A tyrosine in a loop of Cys-tRNA(Pro)/Cys-tRNA(Cys) deacylase marks our target site, a largely hydrophobic patch flanked by arginines. An 89-residue minibinder lays its second helix across it. Every structure and change in binding here comes from computation, and none has been checked by experiment.

Target sequence: MAAGRTKTTYTLHPYEAPEESDGHSYGADAADALGVPHHRVFKTLVAEVDGVFTVGVVPVAGSLDLKALAAAVGGKKAIMADPGRAEKITGYVRGGISPLGQRKRLRTVIDSSVTSLVSVYVSAGRRGLQMELAPADLIALTEAVTAPIAAP

Starting binder, the first parent sequence: SALAAVARELERALAEFERILEEVEPSDDAGVLMIVSFAVSLDFKKIMADGSLSDGEKYELVRELLAQQLGLVEKYKAVKDEQERRRRQ

A model of the two together, with the target as the first chain:
């Protein structure tokens, strides 16, 4: 039986990214271009919690609740990381930051809404490419904690 | 064994990619290669752990991954070389 031959835990989805972007709508652009409900597409944001880089993965329609992020990792204060430092530490450029395959694995928290999904979409290293995978696989691969870190 | 040999070759190719990783500046091209190399490493681990596959089946799948990873290493080196050329100019 060849059941394990194509054990793909992911699917890569190219899409045509808009040339004009305000830099804050990358995930919504991806969801629209792919025809996927926005609640299934998650954006990857880099913060610093008490000086430690910490990744928050939240639905594209929401925002990262920095206080909730800090609480999720037992910290006190979170701020958004400087964009240039986020690119350097992850190895990705903005709009393409993936929670997977980073230059150095960073502490990661994924919004708990991910657990209700059959599959989730995250950036795959550049604008114009998304990776689709099961939530359980995303959590395992990132060794992430799940917590309610998204704000409407 | 043939499986052990091809697995060692893949491990070396994955390590070579990681060695270059620290020297490549973030870019769209680099980011895609990082994701695809990560995916190769994931597929490799799943294949080797799959108790339903014979050693021969594992060998063929890992050989395909090795070919893919060697191509990724060459592409990544090209990205690094292009970045270095731009810095000199």
């Amino acid at each position: 039986m060849a059941a394990g031959r194509t054990k793909t835990t992911y699917t890569l989805h190219p899409y045509e990214a808009p040339e004009e972007s305000d830099g804050h709508s990358y995930g919504a652009d991806a969801a629209d271009a792919l025809g996927v409900p926005h609640h299934r597409v998650f954006k990857t944001l880099v913060a610093e919690v008490d000086g430690v880089f910490t990744v928050g993965v939240v639905p594209v329609a929401g925002s990262l609740d920095l206080k909730a992020l800090a609480a999720a990792v037992g910290g006190k204060k979170a701020i958004m990381a400087d964009p240039g430092r986020a690119e350097k530490i992850t190895g990705y450029v903005r709009g393409g930051i993936s929670p997977l395959g980073q230059r150095k694995r960073l502490r990661t928290v994924i919004d708990s809404s991910v657990t209700s999904l059959v599959s989730v979409y995250v950036s795959a290293g550049r604008r114009g490419l998304q990776m689709e995978l099961a939530p359980a696989d995303l959590i395992a691969l990132t060794e992430a904690v799940t917590a309610p870190i998204a704000a409407p | 064994s043939a499986l052990a040999a091809v697995a060692r070759e893949l491990e070396r190719a994955l390590a070579e990619f990681e060695r270059i990783l620290e020297e490549v500046e973030p870019s769209d091209d680099a980011g895609v290669l990082m994701i695809v190399s990560f995916a190769v490493s994931l597929d490799f681990k799943k294949i080797m752990a799959d108790g339903s596959l014979s050693d021969g089946e594992k060998y063929e799948l890992v050989r395909e991954l090795l070919a893919q990873q060697l191509g990724l290493v060459e592409k990544y080196k090209a990205v690094k070389d292009e970045q270095e050329r731009r810095r000199r100019q």

## Round 1: positions 22, 28 and 61

With tryptophan in place of Glu22, isoleucine in place of Asp28 and aspartate in place of Leu61, the binder is predicted to bind far more weakly than the parent sequence. Originally, Glu22 rests against the target's Arg103 and Asp28 against its Arg126, while Leu61 grazes its Arg5. The variant has no reliable pose, so blame cannot be assigned.

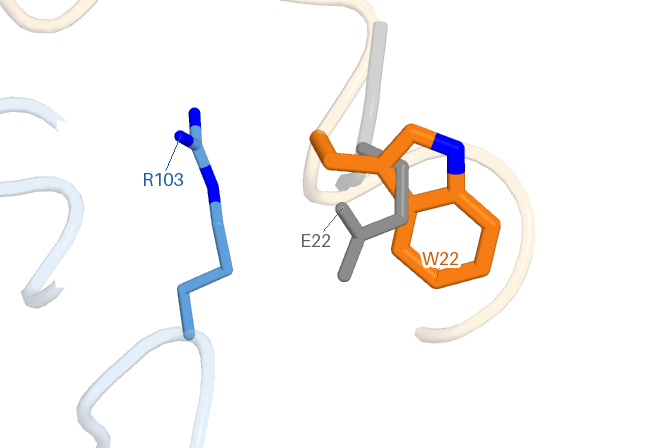
Tryptophan in place of Glu22, overlaid on the parent's pose near target Arg103, with the old side chain gray, the new one orange and target residues blue. Dashes in these pictures mark polar contacts in a single prediction; the description keeps to bonds found in a majority of the models.

## Round 2: positions 22 and 28

Arginine in place of Glu22 and leucine in place of Asp28 bring a large loss of predicted affinity. No convincing complex emerges. Both mutations remove acids beside target arginines, and the new arginine may also repel the target's Arg103.

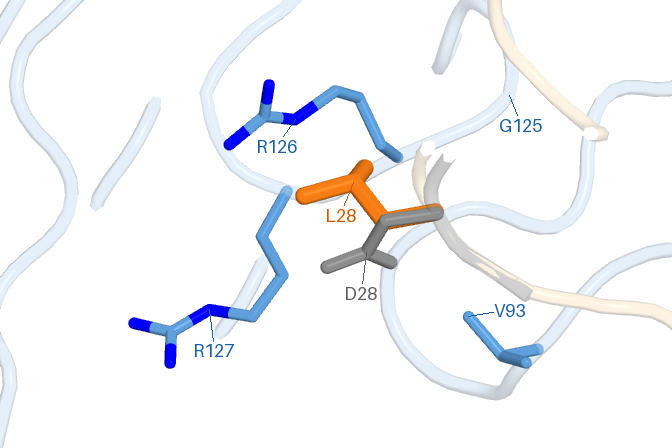
Leucine in place of Asp28, overlaid on the parent's pose near target Arg126 and Arg127.

## Round 3: positions 27, 35 and 39

Set valine in place of Ser27, glycine in place of Ile35 and methionine in place of Ala39 against the parent sequence, and the predicted advantage goes heavily to the parent. There, Ile35 nestles among target Tyr92, Ser98, Leu100 and Ala124, Ala39 meets target Tyr10, and Ser27 makes only glancing contact. The variant's placement is uncertain, but glycine could leave a cavity and loosen the helix.

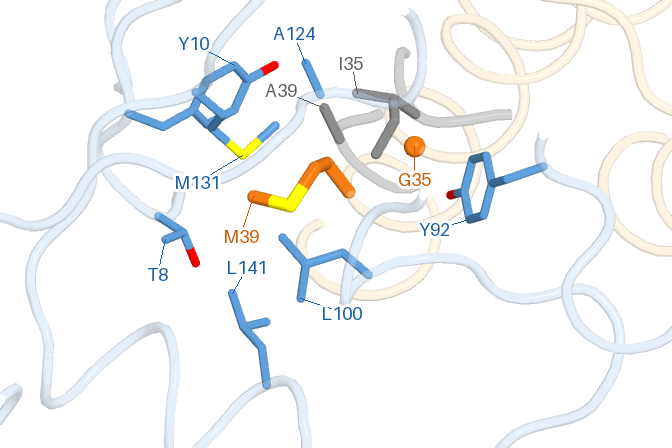
Glycine in place of Ile35 and methionine in place of Ala39, with target Tyr10, Tyr92 and Leu100.

## Round 4: positions 42 and 43

Glutamate in place of Leu42 with valine in place of Asp43 is computed to be a strongly affinity-reducing change. In the parent, Leu42 leans on target Leu141 and Asp43 brushes target Tyr10. A charge beside that leucine may be costly, though there is no dependable structure to check.

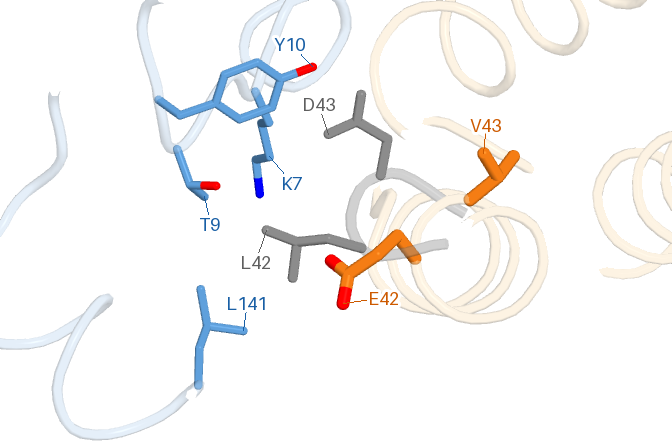
Glutamate in place of Leu42 and valine in place of Asp43, overlaid on the parent's pose near target Tyr10 and Leu141.

## Round 5: positions 24 and 35

Swapping in tryptophan in place of Val24 and tyrosine in place of Ile35 is expected to leave a far weaker binder. Val24 had made a backbone hydrogen bond to target Arg103, and Ile35 had occupied the hydrophobic patch. The variant cannot be placed with confidence, perhaps because one or both rings are too bulky.

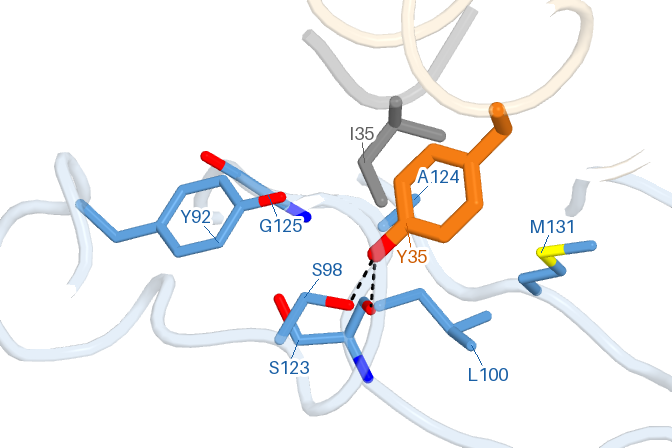
Tyrosine in place of Ile35, among target Tyr92, Ser98, Leu100 and Ala124.

## Round 6: positions 21 and 32

Once the binder has aspartate in place of Leu21 and glutamate in place of Val32, predicted affinity is higher. Leu21 simply lay against target Arg103, whereas Asp21 adds a salt bridge and a backbone hydrogen bond. Glu32 keeps valine's contacts with target Arg126 and Leu129 and forms a salt bridge to that arginine. Charge pairing probably helps, though either mutation could be responsible. Both enter the parent sequence.

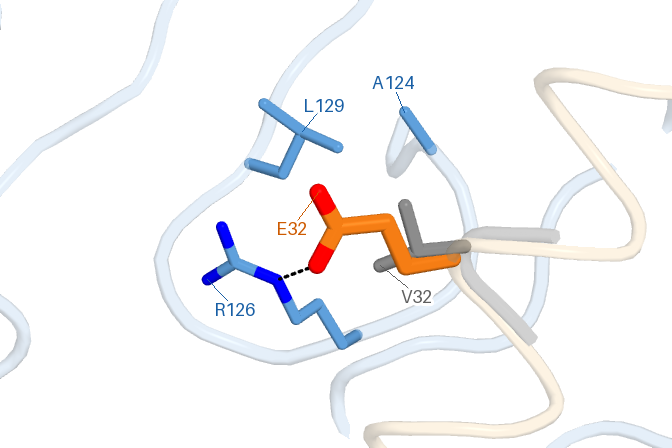
Glutamate in place of Val32, beside target Arg126 and Leu129.

## Round 7: positions 35 and 39

With valine in place of Ile35 and leucine in place of Ala39, the variant is predicted to bind tighter than the parent sequence. The smaller Val35 keeps target Tyr92 and Ala124 but lets go of Leu100, while Leu39 retains target Tyr10 and reaches Met131. Elsewhere, binder Asp43 gains hydrogen bonds to target Thr8, and binder Asp28 meets target Arg127. Redistributing hydrophobic bulk may seat the helix better, and both mutations carry forward.

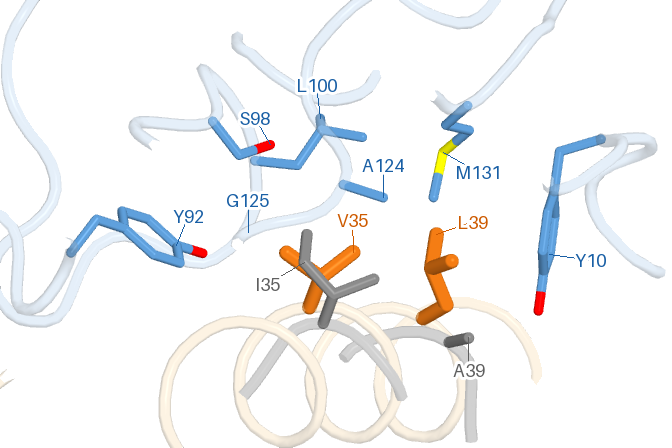
Valine in place of Ile35 and leucine in place of Ala39, with target Tyr10, Tyr92 and Met131.

## Round 8: positions 25, 36 and 42

Lysine in place of Glu25, leucine in place of Val36 and serine in place of Leu42 bring a large gain in predicted affinity. Neither Glu25 nor Val36 had a steady partner. Now Lys25 skims target Arg103, and the longer Leu36 reaches target Tyr10. Ser42 nearly releases target Leu141. Binder Val35 also regains target Leu100, while binder Leu53 leaves target Thr6. The new hydrophobic packing may explain the gain, but no mutation is tested alone. All three join the parent sequence.

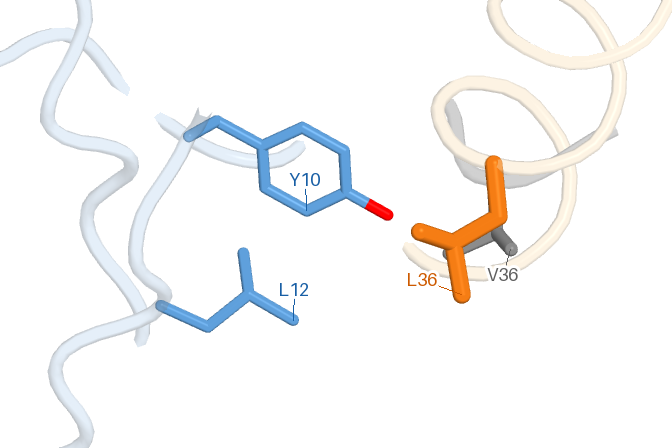
Leucine in place of Val36, near target Tyr10 and Leu12.

## Round 9: positions 26 and 27

Compare aspartate in place of Pro26 and methionine in place of Ser27 with the parent sequence, and the predicted advantage lies with the parent. Pro26 sat against target Gly91 and Tyr92, but aspartate finds no lasting contact. Although Met27 reaches target Gly91 and Arg103, binder Val24 and Asp28 lose their hydrogen bonds to the target. Proline's rigidity may be what keeps this binder loop aligned.

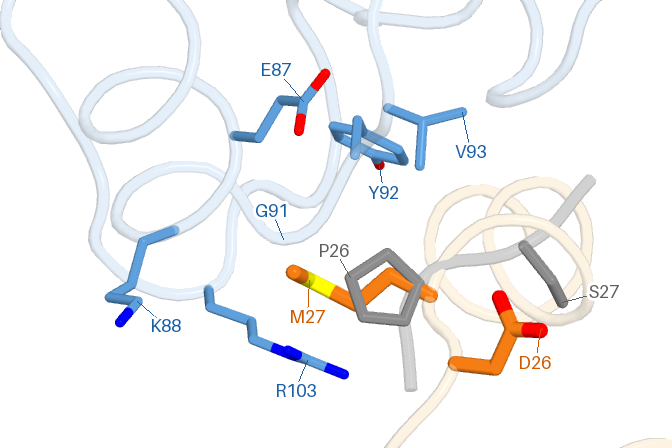
Aspartate in place of Pro26 and methionine in place of Ser27, with the old binder overlaid on the new pose near target Gly91, Tyr92 and Arg103.

## Round 10: positions 31 and 43

Methionine in place of Gly31 with histidine in place of Asp43 is modelled as a sharply affinity-reducing change. Gly31 lay close to target Tyr92, Ala124 and Gly125, and Asp43 hydrogen-bonded to target Thr8. Without a trustworthy pose, crowding and lost hydrogen bonds are only plausible causes.

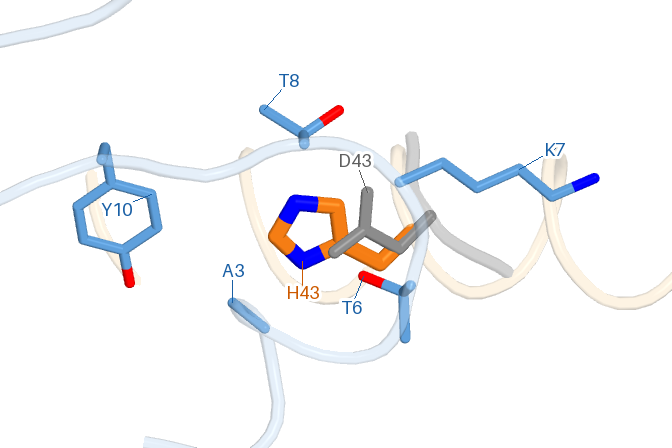
Histidine in place of Asp43, near target Lys7, Thr8 and Tyr10.

## Round 11: positions 28 and 52

Swapping in tryptophan in place of Asp28 and glutamine in place of Ser52 leaves predicted binding about equally good. Trp28 gives up the salt bridge and hydrogen bond to target Arg127 but still lies along Arg126 and Arg127. New contact with target Val93 and a hydrogen bond to the backbone of target Arg94 may compensate. Gln52 loses serine's faint touch on target Arg5. The parent sequence stays.

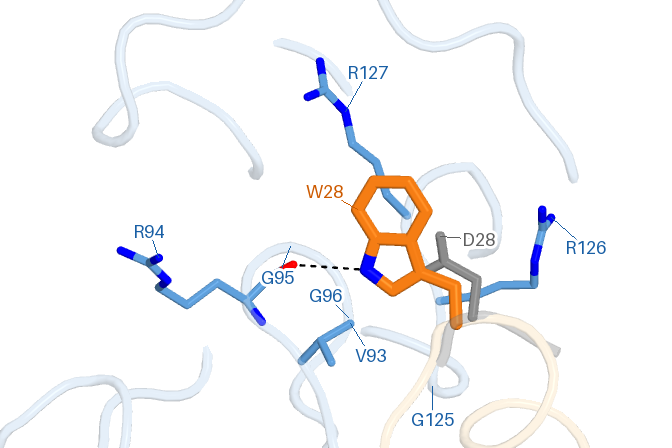
Tryptophan in place of Asp28, with target Val93, Arg94, Arg126 and Arg127.

## Round 12: positions 36 and 65

Once the binder has lysine in place of Leu36 and tyrosine in place of Leu65, computed affinity is far lower. The leucines had rested on target Tyr10 and Lys7, respectively. Extra positive charge or bulk may disturb this region, but the variant yields no credible pose to settle the matter.

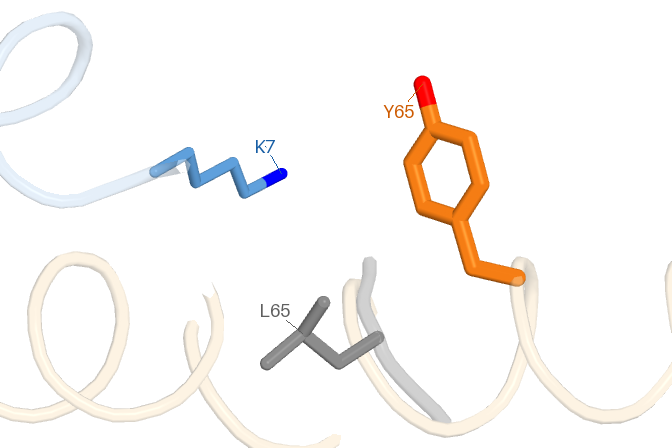
Tyrosine in place of Leu65, overlaid on the parent's pose beside target Lys7.

## Round 13: positions 27, 35 and 43

With threonine in place of Ser27 and glutamate in place of both Val35 and Asp43, the variant is predicted to bind far more weakly than the parent sequence. Glu35 hydrogen-bonds to target Tyr92 and Ser98, but that may not repay the cost of burying a charge where valine met target Leu100 and Ala124. Glu43 keeps its bond to the backbone of target Thr8 but loses the side-chain bond, and Thr27 remains peripheral. Binder Glu64 also loses its salt bridge to target Lys7.

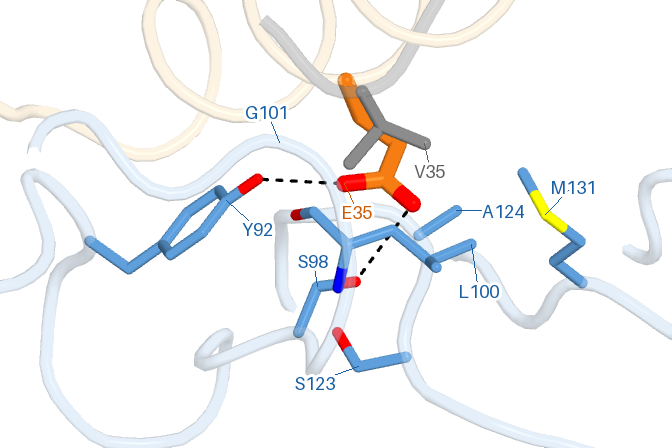
Glutamate in place of Val35, among target Tyr92, Ser98, Leu100 and Met131.

## Round 14: positions 21 and 25

Serine in place of Asp21 and tyrosine in place of Lys25 give roughly equal predicted affinity. Ser21 loses the salt bridge and hydrogen bond to target Arg103, and Tyr25 drops lysine's light contact there. That bridge may therefore be worth little. Neither mutation is kept.

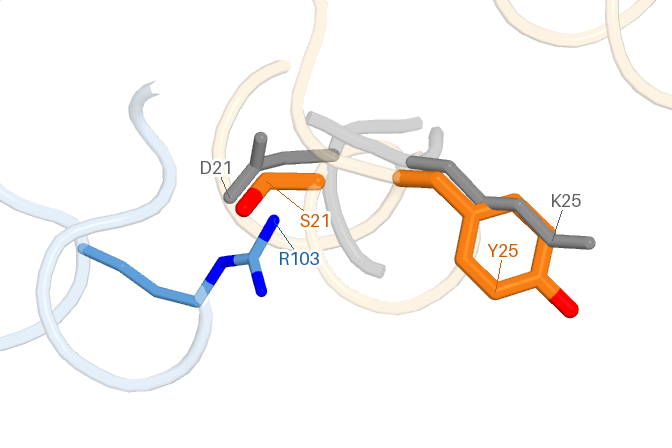
Serine in place of Asp21 and tyrosine in place of Lys25, near target Arg103.

## Round 15: positions 21 and 36

Lysine in place of Asp21 and glutamate in place of Leu36, set against the parent sequence, make an approximate tie in predicted binding. Lys21 touches target Arg103 without the salt bridge, and Glu36 leaves target Tyr10. Binder Glu32 gains a backbone hydrogen bond with target Gly125, but binder Val35 and Leu39 lose some packing, so the contacts do not fully explain the tie. The parent is retained.

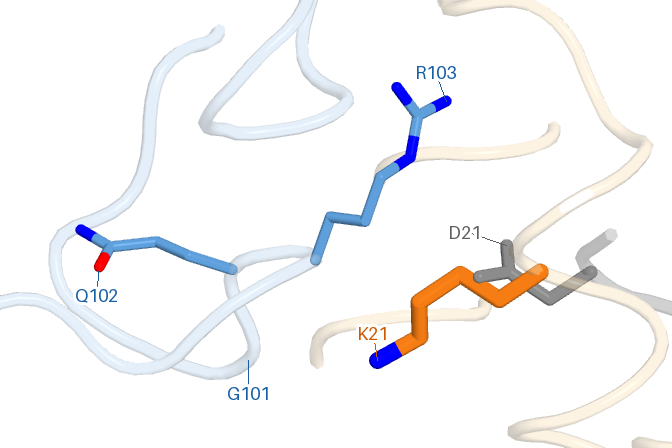
Lysine in place of Asp21, near target Gln102 and Arg103.

## Round 16: positions 28 and 38

Glutamate in place of Asp28 with leucine in place of Phe38 is predicted to be a strongly affinity-reducing change. Glu28 loses the salt bridge and hydrogen bond to target Arg127. Leu38 keeps target Leu100 and Gly101 but no longer reaches Leu141. Both mutations look conservative, which suggests that exact shape matters at one or both positions.

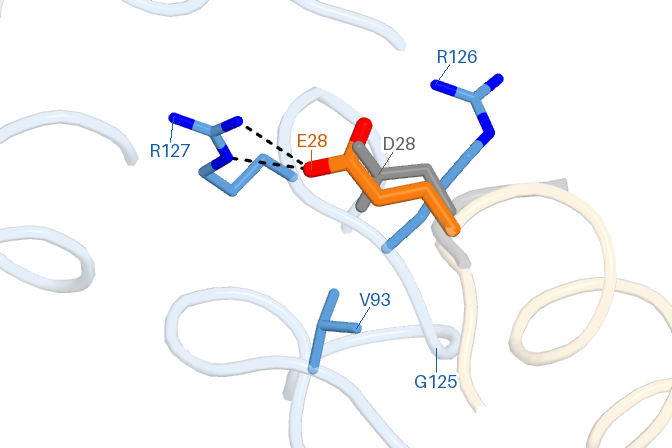
Glutamate in place of Asp28, beside target Arg126 and Arg127.

## What the target asks of a binder

The best design is the round 8 variant, which includes the mutations of rounds 6 and 7. It has a confidently modelled interface and is predicted to bind far better than the start.

Final sequence: SALAAVARELERALAEFERIDEEVKPSDDAGELMVLSFLVSSDFKKIMADGSLSDGEKYELVRELLAQQLGLVEKYKAVKDEQERRRRQ

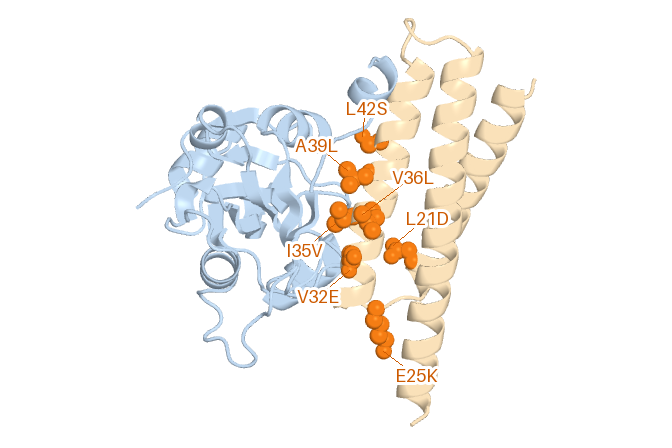
The final complex, with the target pale blue, the binder pale orange and side chains that differ from the start as orange spheres.

The predictions favor a hydrophobic face on the binder's second helix: compact Val35 against target Tyr92, Leu100 and Ala124, aromatic Phe38 reaching target Leu141, and Leu39 against target Tyr10 and Met131. Around it, they favor Glu32 paired with target Arg126, Asp43 bonded to target Thr8, and Pro26 in the binder's loop. Binder position 28 accepts aspartate or tryptophan, both of which hydrogen-bond to the target's backbone, while Asp21 and Leu36 appear more replaceable than their contacts suggest.

Because the mutations came in groups, the warnings are inferences. The predictions lean against glycine, tyrosine or an acid at binder position 35, bulk at 31, a smaller side chain at 38, and replacing Pro26 or Asp43.